The starting design is an antibody Fv that sits against a BRO-N domain-containing protein from Nostocaceae, covering a patch of strands and an adjoining helix with loops from both its heavy and light chains. The structures and outcomes described here are all predictions, and no binding measurement enters into them.

Target sequence: MSDLSVFVFESQQVRFVGTPEKPEWVAADVCAILEIKNPNDALGSFDEDERGLANVYTPVDDNPQGQEMLTVTEAGLNKHFSLSL

Starting design: VH: QVQLQQSGPRLVRPSQTLSLTCAISGDSISEDYTVWSWIRQSPSRGLEWLGRTIHLKSWRNDYAVSVKSRITVNPDTSRNQFTLQLNSVTPEDTALYYCARSQIPVGPDDNNYFDYWGQGTLVTVSS VL: QSALTQPASVSGSPGQSITISCTGTSSDIRTFGYINWYQQHPDKAPKVLLYETNKRASGVSSRFSGSKSGNTASLTISGLQAEDQADYHCSSYMDKTGYVFGGGTKLTVL

Residues are numbered sequentially along each chain. Heavy Tyr33 rests between the target's helix, at Asn40 and Leu43, and its strand residue Leu70, while heavy Ile104 and Val106 of CDR-H3 cover nonpolar surface that includes target Leu53 and Leu70. Heavy Asp32, Arg52 and Lys57 form salt bridges with target Arg51, Glu68 and Asp47, respectively. Light Tyr34 lies along target Gln65 to Gln67, and light Tyr93 hydrogen bonds to target Glu68.

The first candidate, heavy S58N in CDR-H2, comes out about level with the starting design in the prediction. Serine hydrogen bonds to target Glu48, whereas asparagine only grazes it. That bond seems to contribute little, as is common where water can substitute for a polar partner. The replacement is not kept.

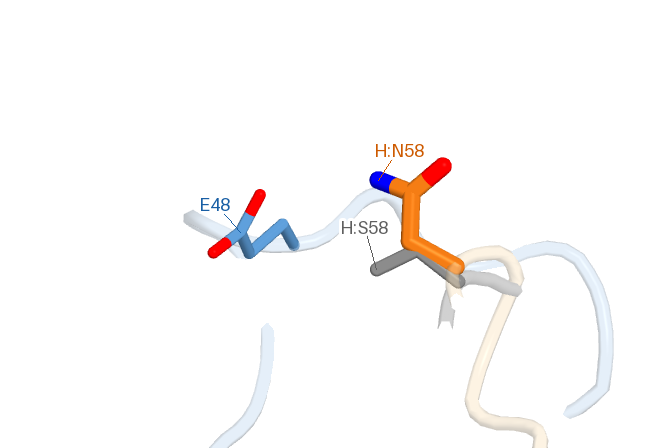
Heavy S58N is shown near target Glu48, with the old side chain in gray, the new one in orange and the target in blue. Only one of the repeated predictions is pictured each time, with dashes for its possible hydrogen bonds; the discussion ignores those that don't recur across predictions.

Light I29W, in CDR-L1, also leaves the prediction essentially unchanged. Isoleucine has no lasting contact with the target, and the larger tryptophan reaches target Tyr57 and Pro64. Elsewhere, heavy Tyr33 loses a hydrogen bond to the backbone of target Asn40. The added packing brings no net benefit, so the starting design stands.

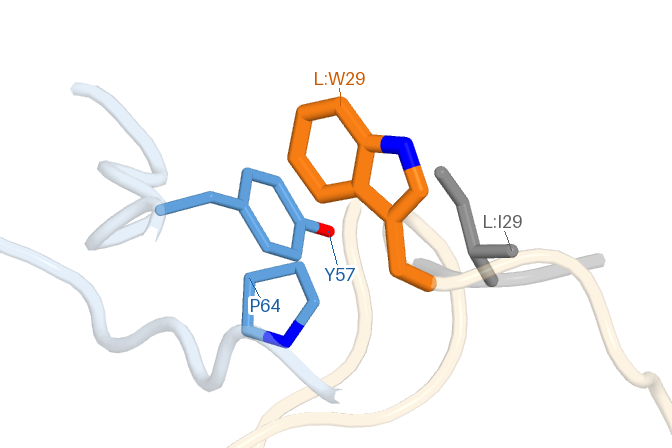
Light I29W is shown with target Tyr57 and Pro64.

With heavy L56M, in CDR-H2, the candidate comes out ahead and becomes the best design so far. Both residues lie against target Leu53 and hydrogen bond through their backbone to target Arg51, so the local contacts do not explain the gain. The more flexible methionine may let the interface settle differently: heavy Val106 now meets target Leu43, light Arg30 pairs with target Asp3, and heavy Tyr33 gains packing against target Arg51 while giving up some helix contacts.

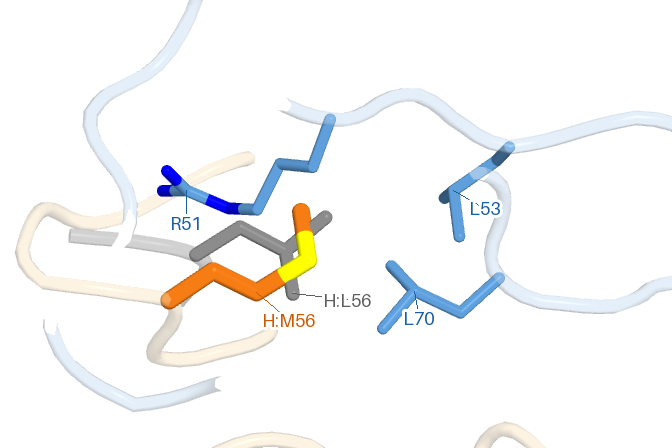
Heavy L56M is shown with target Arg51, Leu53 and Leu70.

A candidate combining light R30I and light Y93L falls behind the best design so far. Light Arg30 pairs with target Asp3 and contacts target Tyr57, and isoleucine does neither. Light Leu93, in CDR-L3, still touches target Glu68 but lacks the hydroxyl to hydrogen bond with it. Either loss could be responsible, and the pair is set aside.

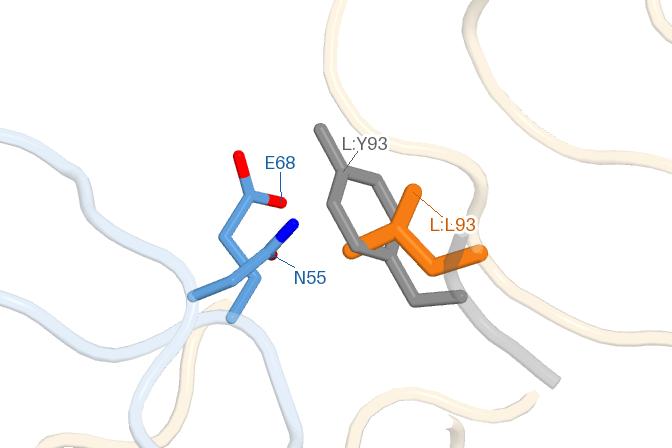
Light Y93L is shown with target Asn55 and Glu68.

Heavy E31K, in CDR-H1, makes no clear difference to the prediction and is not retained. Neither glutamate nor lysine holds a steady contact with the target, which probably explains why even a reversal of charge is tolerated.

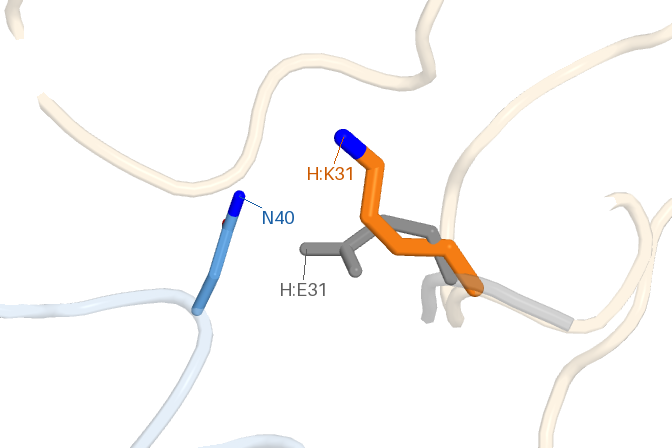
Heavy E31K is shown near target Asn40.

Heavy P105I together with light R30I comes out far ahead, and both are carried forward. In CDR-H3, heavy Ile105 keeps the main-chain hydrogen bond that proline makes with target Leu70 and adds packing against target Gln67 and Met69. A branched nonpolar residue suits an extended backbone beside a strand, which makes this a plausible source of the gain. Heavy Pro108 also comes to rest on target Ala28. Light Ile30 again gives up the contacts with target Asp3 and Tyr57, so these appear dispensable, although neither replacement is tested alone.

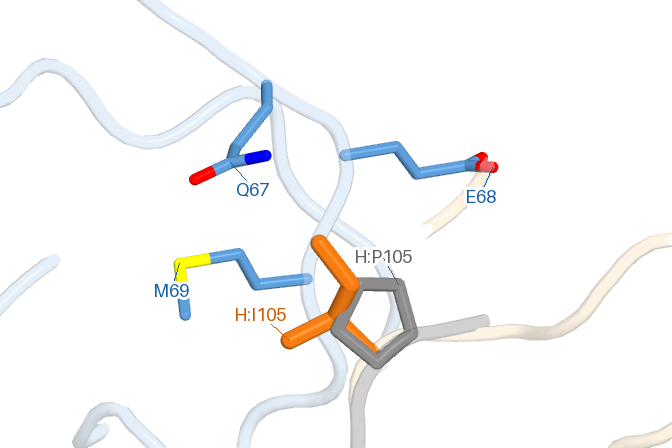
Heavy P105I is shown with target Gln67, Glu68 and Met69.

Light D95G, in CDR-L3, comes out behind this new best design. Aspartate lies against target Asn55, whereas glycine, with no side chain, scarcely reaches it. The lost packing or a looser loop may account for the setback, and the aspartate stays.

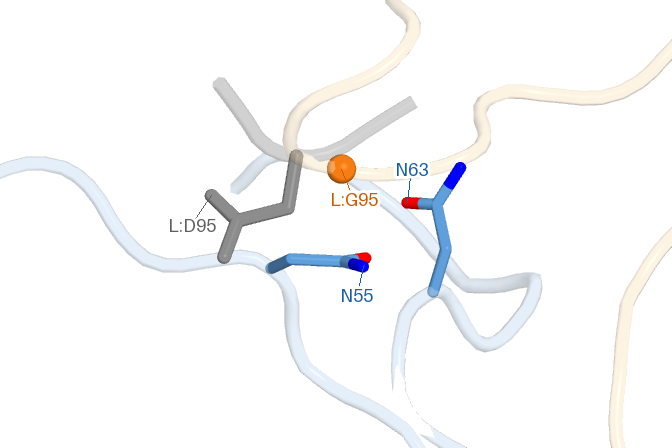
Light D95G is shown with target Asn55 and Asn63.

The prediction puts heavy Y33R, in CDR-H1, far behind. The tyrosine ring fits against target Asn40, Leu43, Gly44 and Leu70, and the residue hydrogen bonds to the backbone of Leu43. Arginine engages only target Asn40. A flexible, charged side chain is probably a poor substitute for a flat ring over the two leucines, so tyrosine is kept.

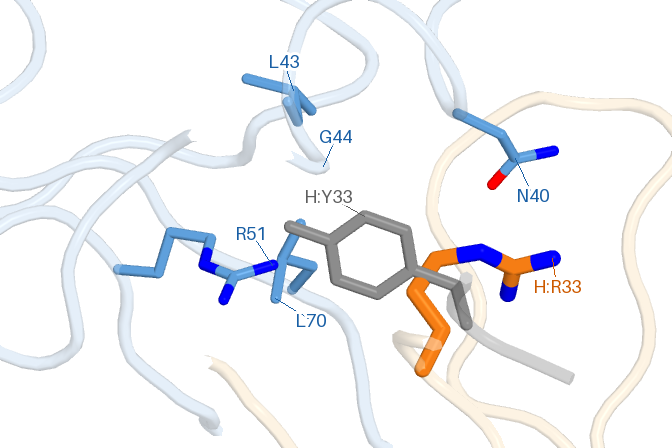
Heavy Y33R is shown with target Asn40, Leu43, Gly44, Arg51 and Leu70.

Pairing heavy Y33M with light Y93E leaves the candidate behind, and neither is adopted. Methionine retains target Leu70 but loses the tyrosine's hold on the helix. Light Glu93 loses the hydrogen bond to target Glu68 and hardly touches it, as might be expected of two negative charges. Both replacements remove contacts, and their shares in the result cannot be separated.

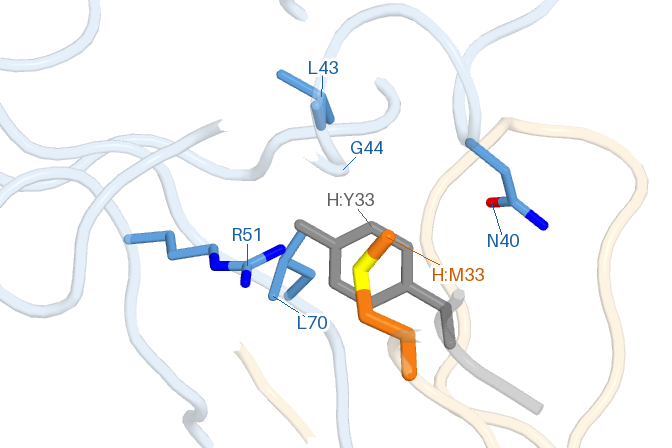
Heavy Y33M is shown with target Asn40, Leu43, Gly44, Arg51 and Leu70.

Heavy G107S, in CDR-H3, also comes out behind. Glycine and serine both merely brush target Ala28 and Pro39, so direct contacts offer little explanation. The neighbouring heavy Val106 does lose its contact with target Leu43, which suggests that the loop relies on glycine's small size or backbone freedom. Glycine remains.

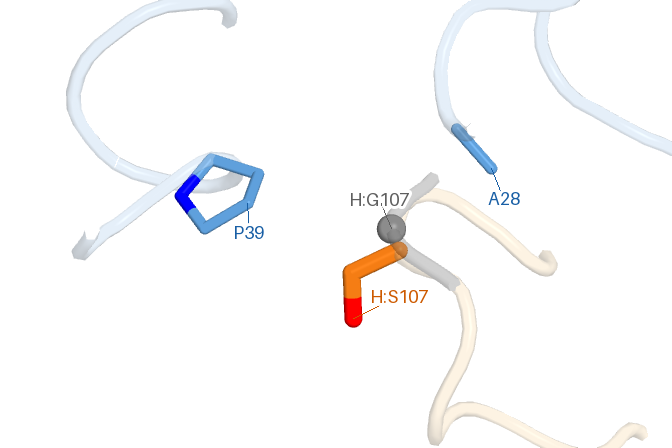
Heavy G107S is shown with target Ala28 and Pro39.

Light G33L, in CDR-L1, moves the candidate ahead in the prediction and joins the best design so far. Like glycine, leucine makes only glancing contact with target Gln65 and Gly66, so the benefit is probably indirect. The backbone of light Thr31 and the framework residue light Lys68 now hydrogen bond to target Gln65, in place of light Thr53, and light Phe32 meets target Asn63. Leucine may favor a loop shape that better matches this edge of the target.

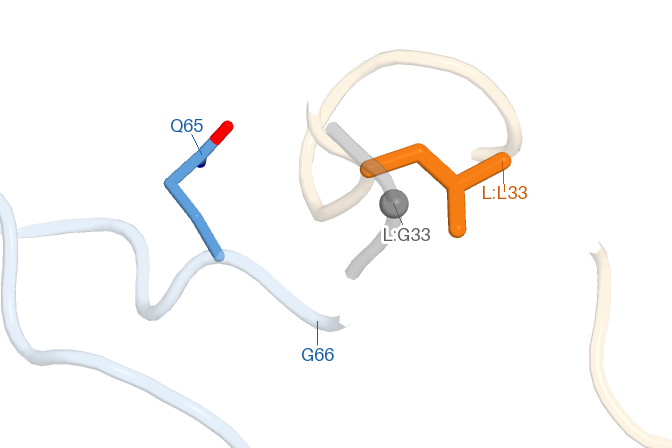
Light G33L is shown with target Gln65 and Gly66.

The candidate carrying heavy M56E falls far behind and is discarded. Glutamate keeps methionine's backbone hydrogen bond to target Arg51 and even adds a salt bridge to it, so its contacts alone do not explain the result. One possibility is that stripping water from a carboxylate near target Leu53 costs more than the ion pair returns, a cost that neither leucine nor methionine pays.

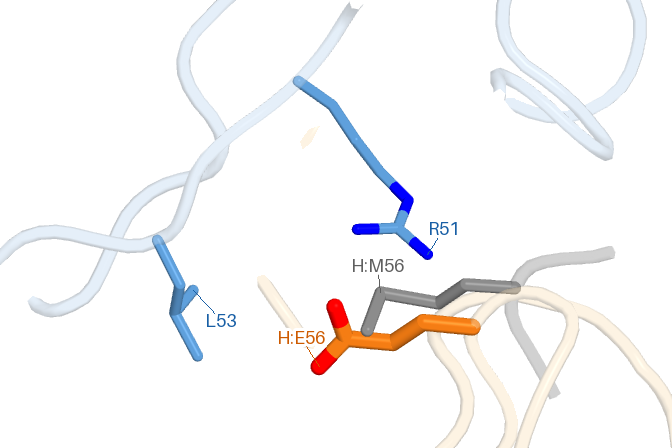
Heavy M56E is shown with target Arg51 and Leu53.

Heavy K57R with light Y34K comes out behind the best design so far. Arginine preserves the salt bridge to target Asp47 but not lysine's packing against it. Light Lys34 still lies along target Gln65 and Gln67 and hydrogen bonds to the latter, but the main-chain bond to target Gly66 disappears, as does the bond from light Thr31 to target Gln65. Disturbed backbone pairing is a plausible cause, though either replacement may contribute, and neither is kept.

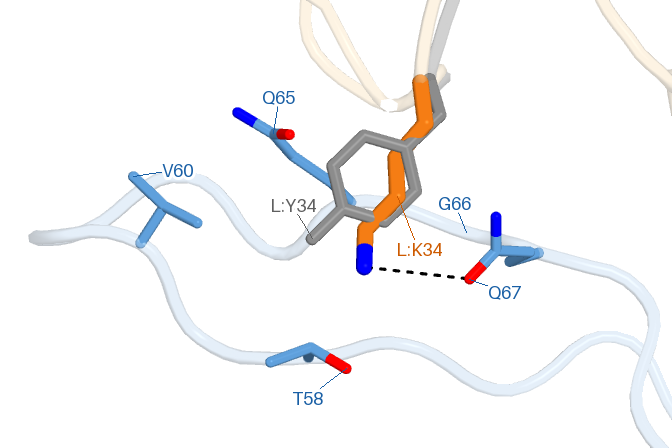
Light Y34K is shown with target Thr58, Val60, Gln65, Gly66 and Gln67.

When light Y34F and light Y93K are made together, the candidate ends up far behind and is dropped. Phenylalanine preserves the tyrosine's packing and its main-chain bond to target Gly66. Light Lys93 touches target Glu68 but loses the hydrogen bond, and forms no salt bridge despite its opposite charge. The contacts point toward light position 93, although this pair alone cannot establish that.

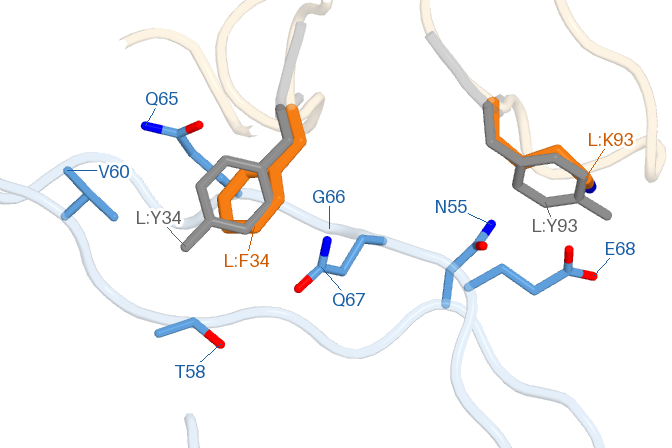
Light Y34F and Y93K are shown with target Asn55, Thr58, Val60 and Gln65 through Glu68.

Heavy R52H, in CDR-H2, lands far behind in the prediction. Arginine forms a salt bridge with target Glu68, which the shorter, mostly neutral histidine hardly reaches. Light Tyr93 loses its hydrogen bond to the same glutamate. The two chains seem to hold this carboxylate jointly, and leaving it without partners is probably costly. Arginine is retained.

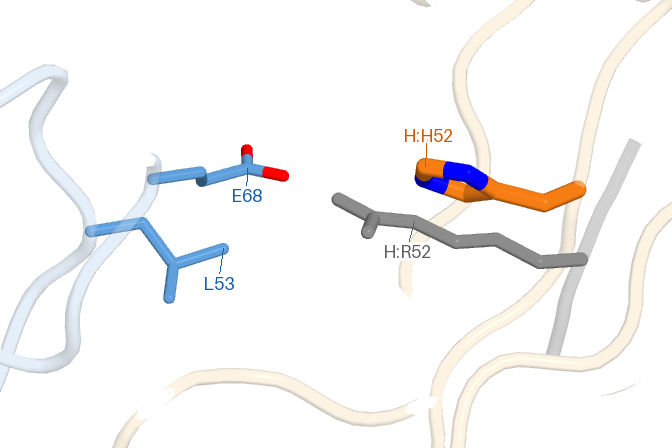
Heavy R52H is shown with target Leu53 and Glu68.

With heavy G107W, the candidate likewise comes out far behind. Tryptophan packs against target Cys31 and Pro39, where glycine makes little contact, but heavy Val106 loses its main-chain bond to target Ala28 and heavy Tyr33 parts from target Asn40. As with serine, a side chain here appears to unsettle its neighbours, and glycine stays.

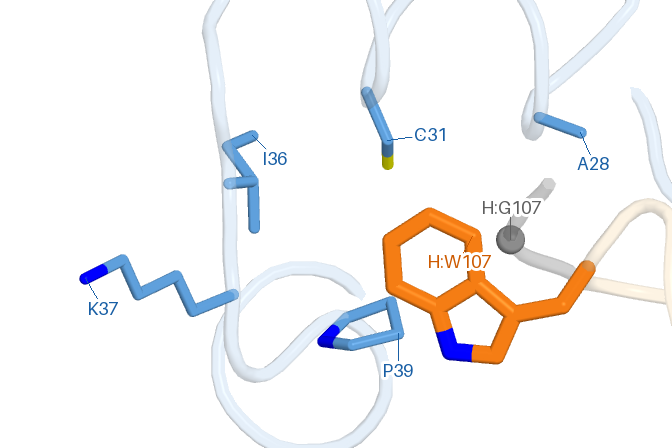
Heavy G107W is shown with target Ala28, Cys31, Ile36, Lys37 and Pro39.

Light Y34F on its own comes out about even with the best design so far and is not adopted. Phenylalanine keeps the contacts with target Gln65, Gly66 and Gln67 and adds packing against target Thr58 and Val60. The hydroxyl therefore seems unnecessary, and the large setback of the earlier pair most likely comes from light Y93K.

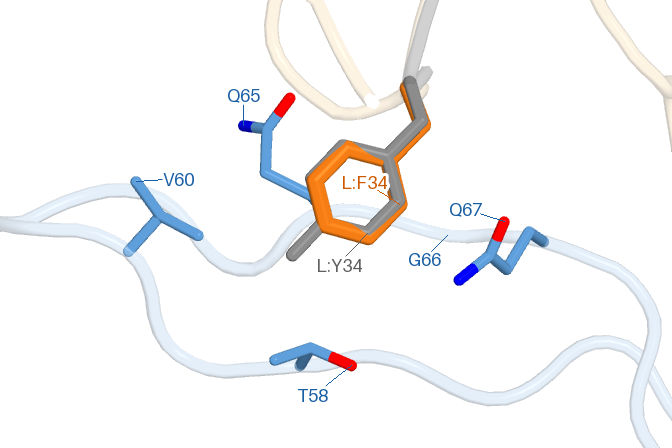
Light Y34F is shown with target Thr58, Val60, Gln65, Gly66 and Gln67.

The best design overall carries heavy L56M and P105I with light R30I and G33L. It comes out far ahead of the starting design in the prediction, and its interface is modelled with confidence.

Final design: VH: QVQLQQSGPRLVRPSQTLSLTCAISGDSISEDYTVWSWIRQSPSRGLEWLGRTIHMKSWRNDYAVSVKSRITVNPDTSRNQFTLQLNSVTPEDTALYYCARSQIIVGPDDNNYFDYWGQGTLVTVSS VL: QSALTQPASVSGSPGQSITISCTGTSSDIITFLYINWYQQHPDKAPKVLLYETNKRASGVSSRFSGSKSGNTASLTISGLQAEDQADYHCSSYMDKTGYVFGGGTKLTVL

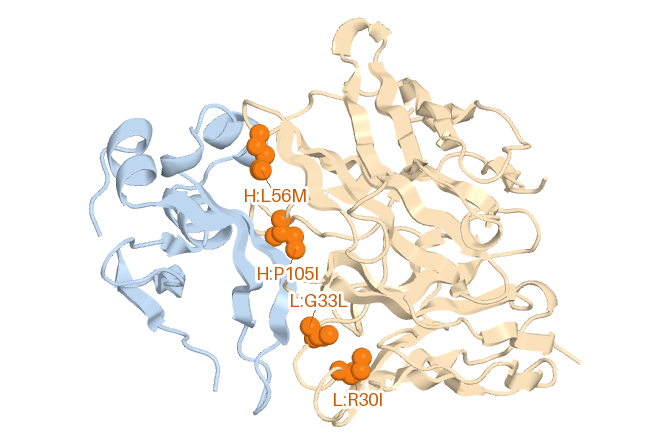
The final complex is shown with the target in pale blue, the binder in pale orange and the side chains that differ from the start as orange spheres.

Against this target, the predictions favor a binder that covers the nonpolar surface between helix and strands while satisfying the polar groups beside it. Tyrosine at heavy 33 spans target Leu43 and Leu70, and branched nonpolar residues at heavy 104 to 106 cover target Leu53, Met69, Leu70 and Pro39, with glycine preferred at heavy 107. Target Glu68 is best served by arginine at heavy 52 together with tyrosine at light 93. Methionine fares best of the residues tried at heavy 56, next to the salt bridge from heavy Lys57 to target Asp47. On the light chain, the predictions favor leucine at 33, aspartate over glycine at 95, and either tyrosine or phenylalanine at 34, with its backbone paired to target Gly66.

They disfavor arginine at heavy 33, a negative charge at heavy 56, an added side chain at heavy 107 and the removal of either partner of target Glu68. Heavy 31 and 58 and light 29 tolerate the replacements tried without benefiting from them. An extra salt bridge or a bulkier side chain does not by itself improve predicted binding, and new packing is most promising where it leaves the backbone hydrogen bonds of CDR-H3 intact.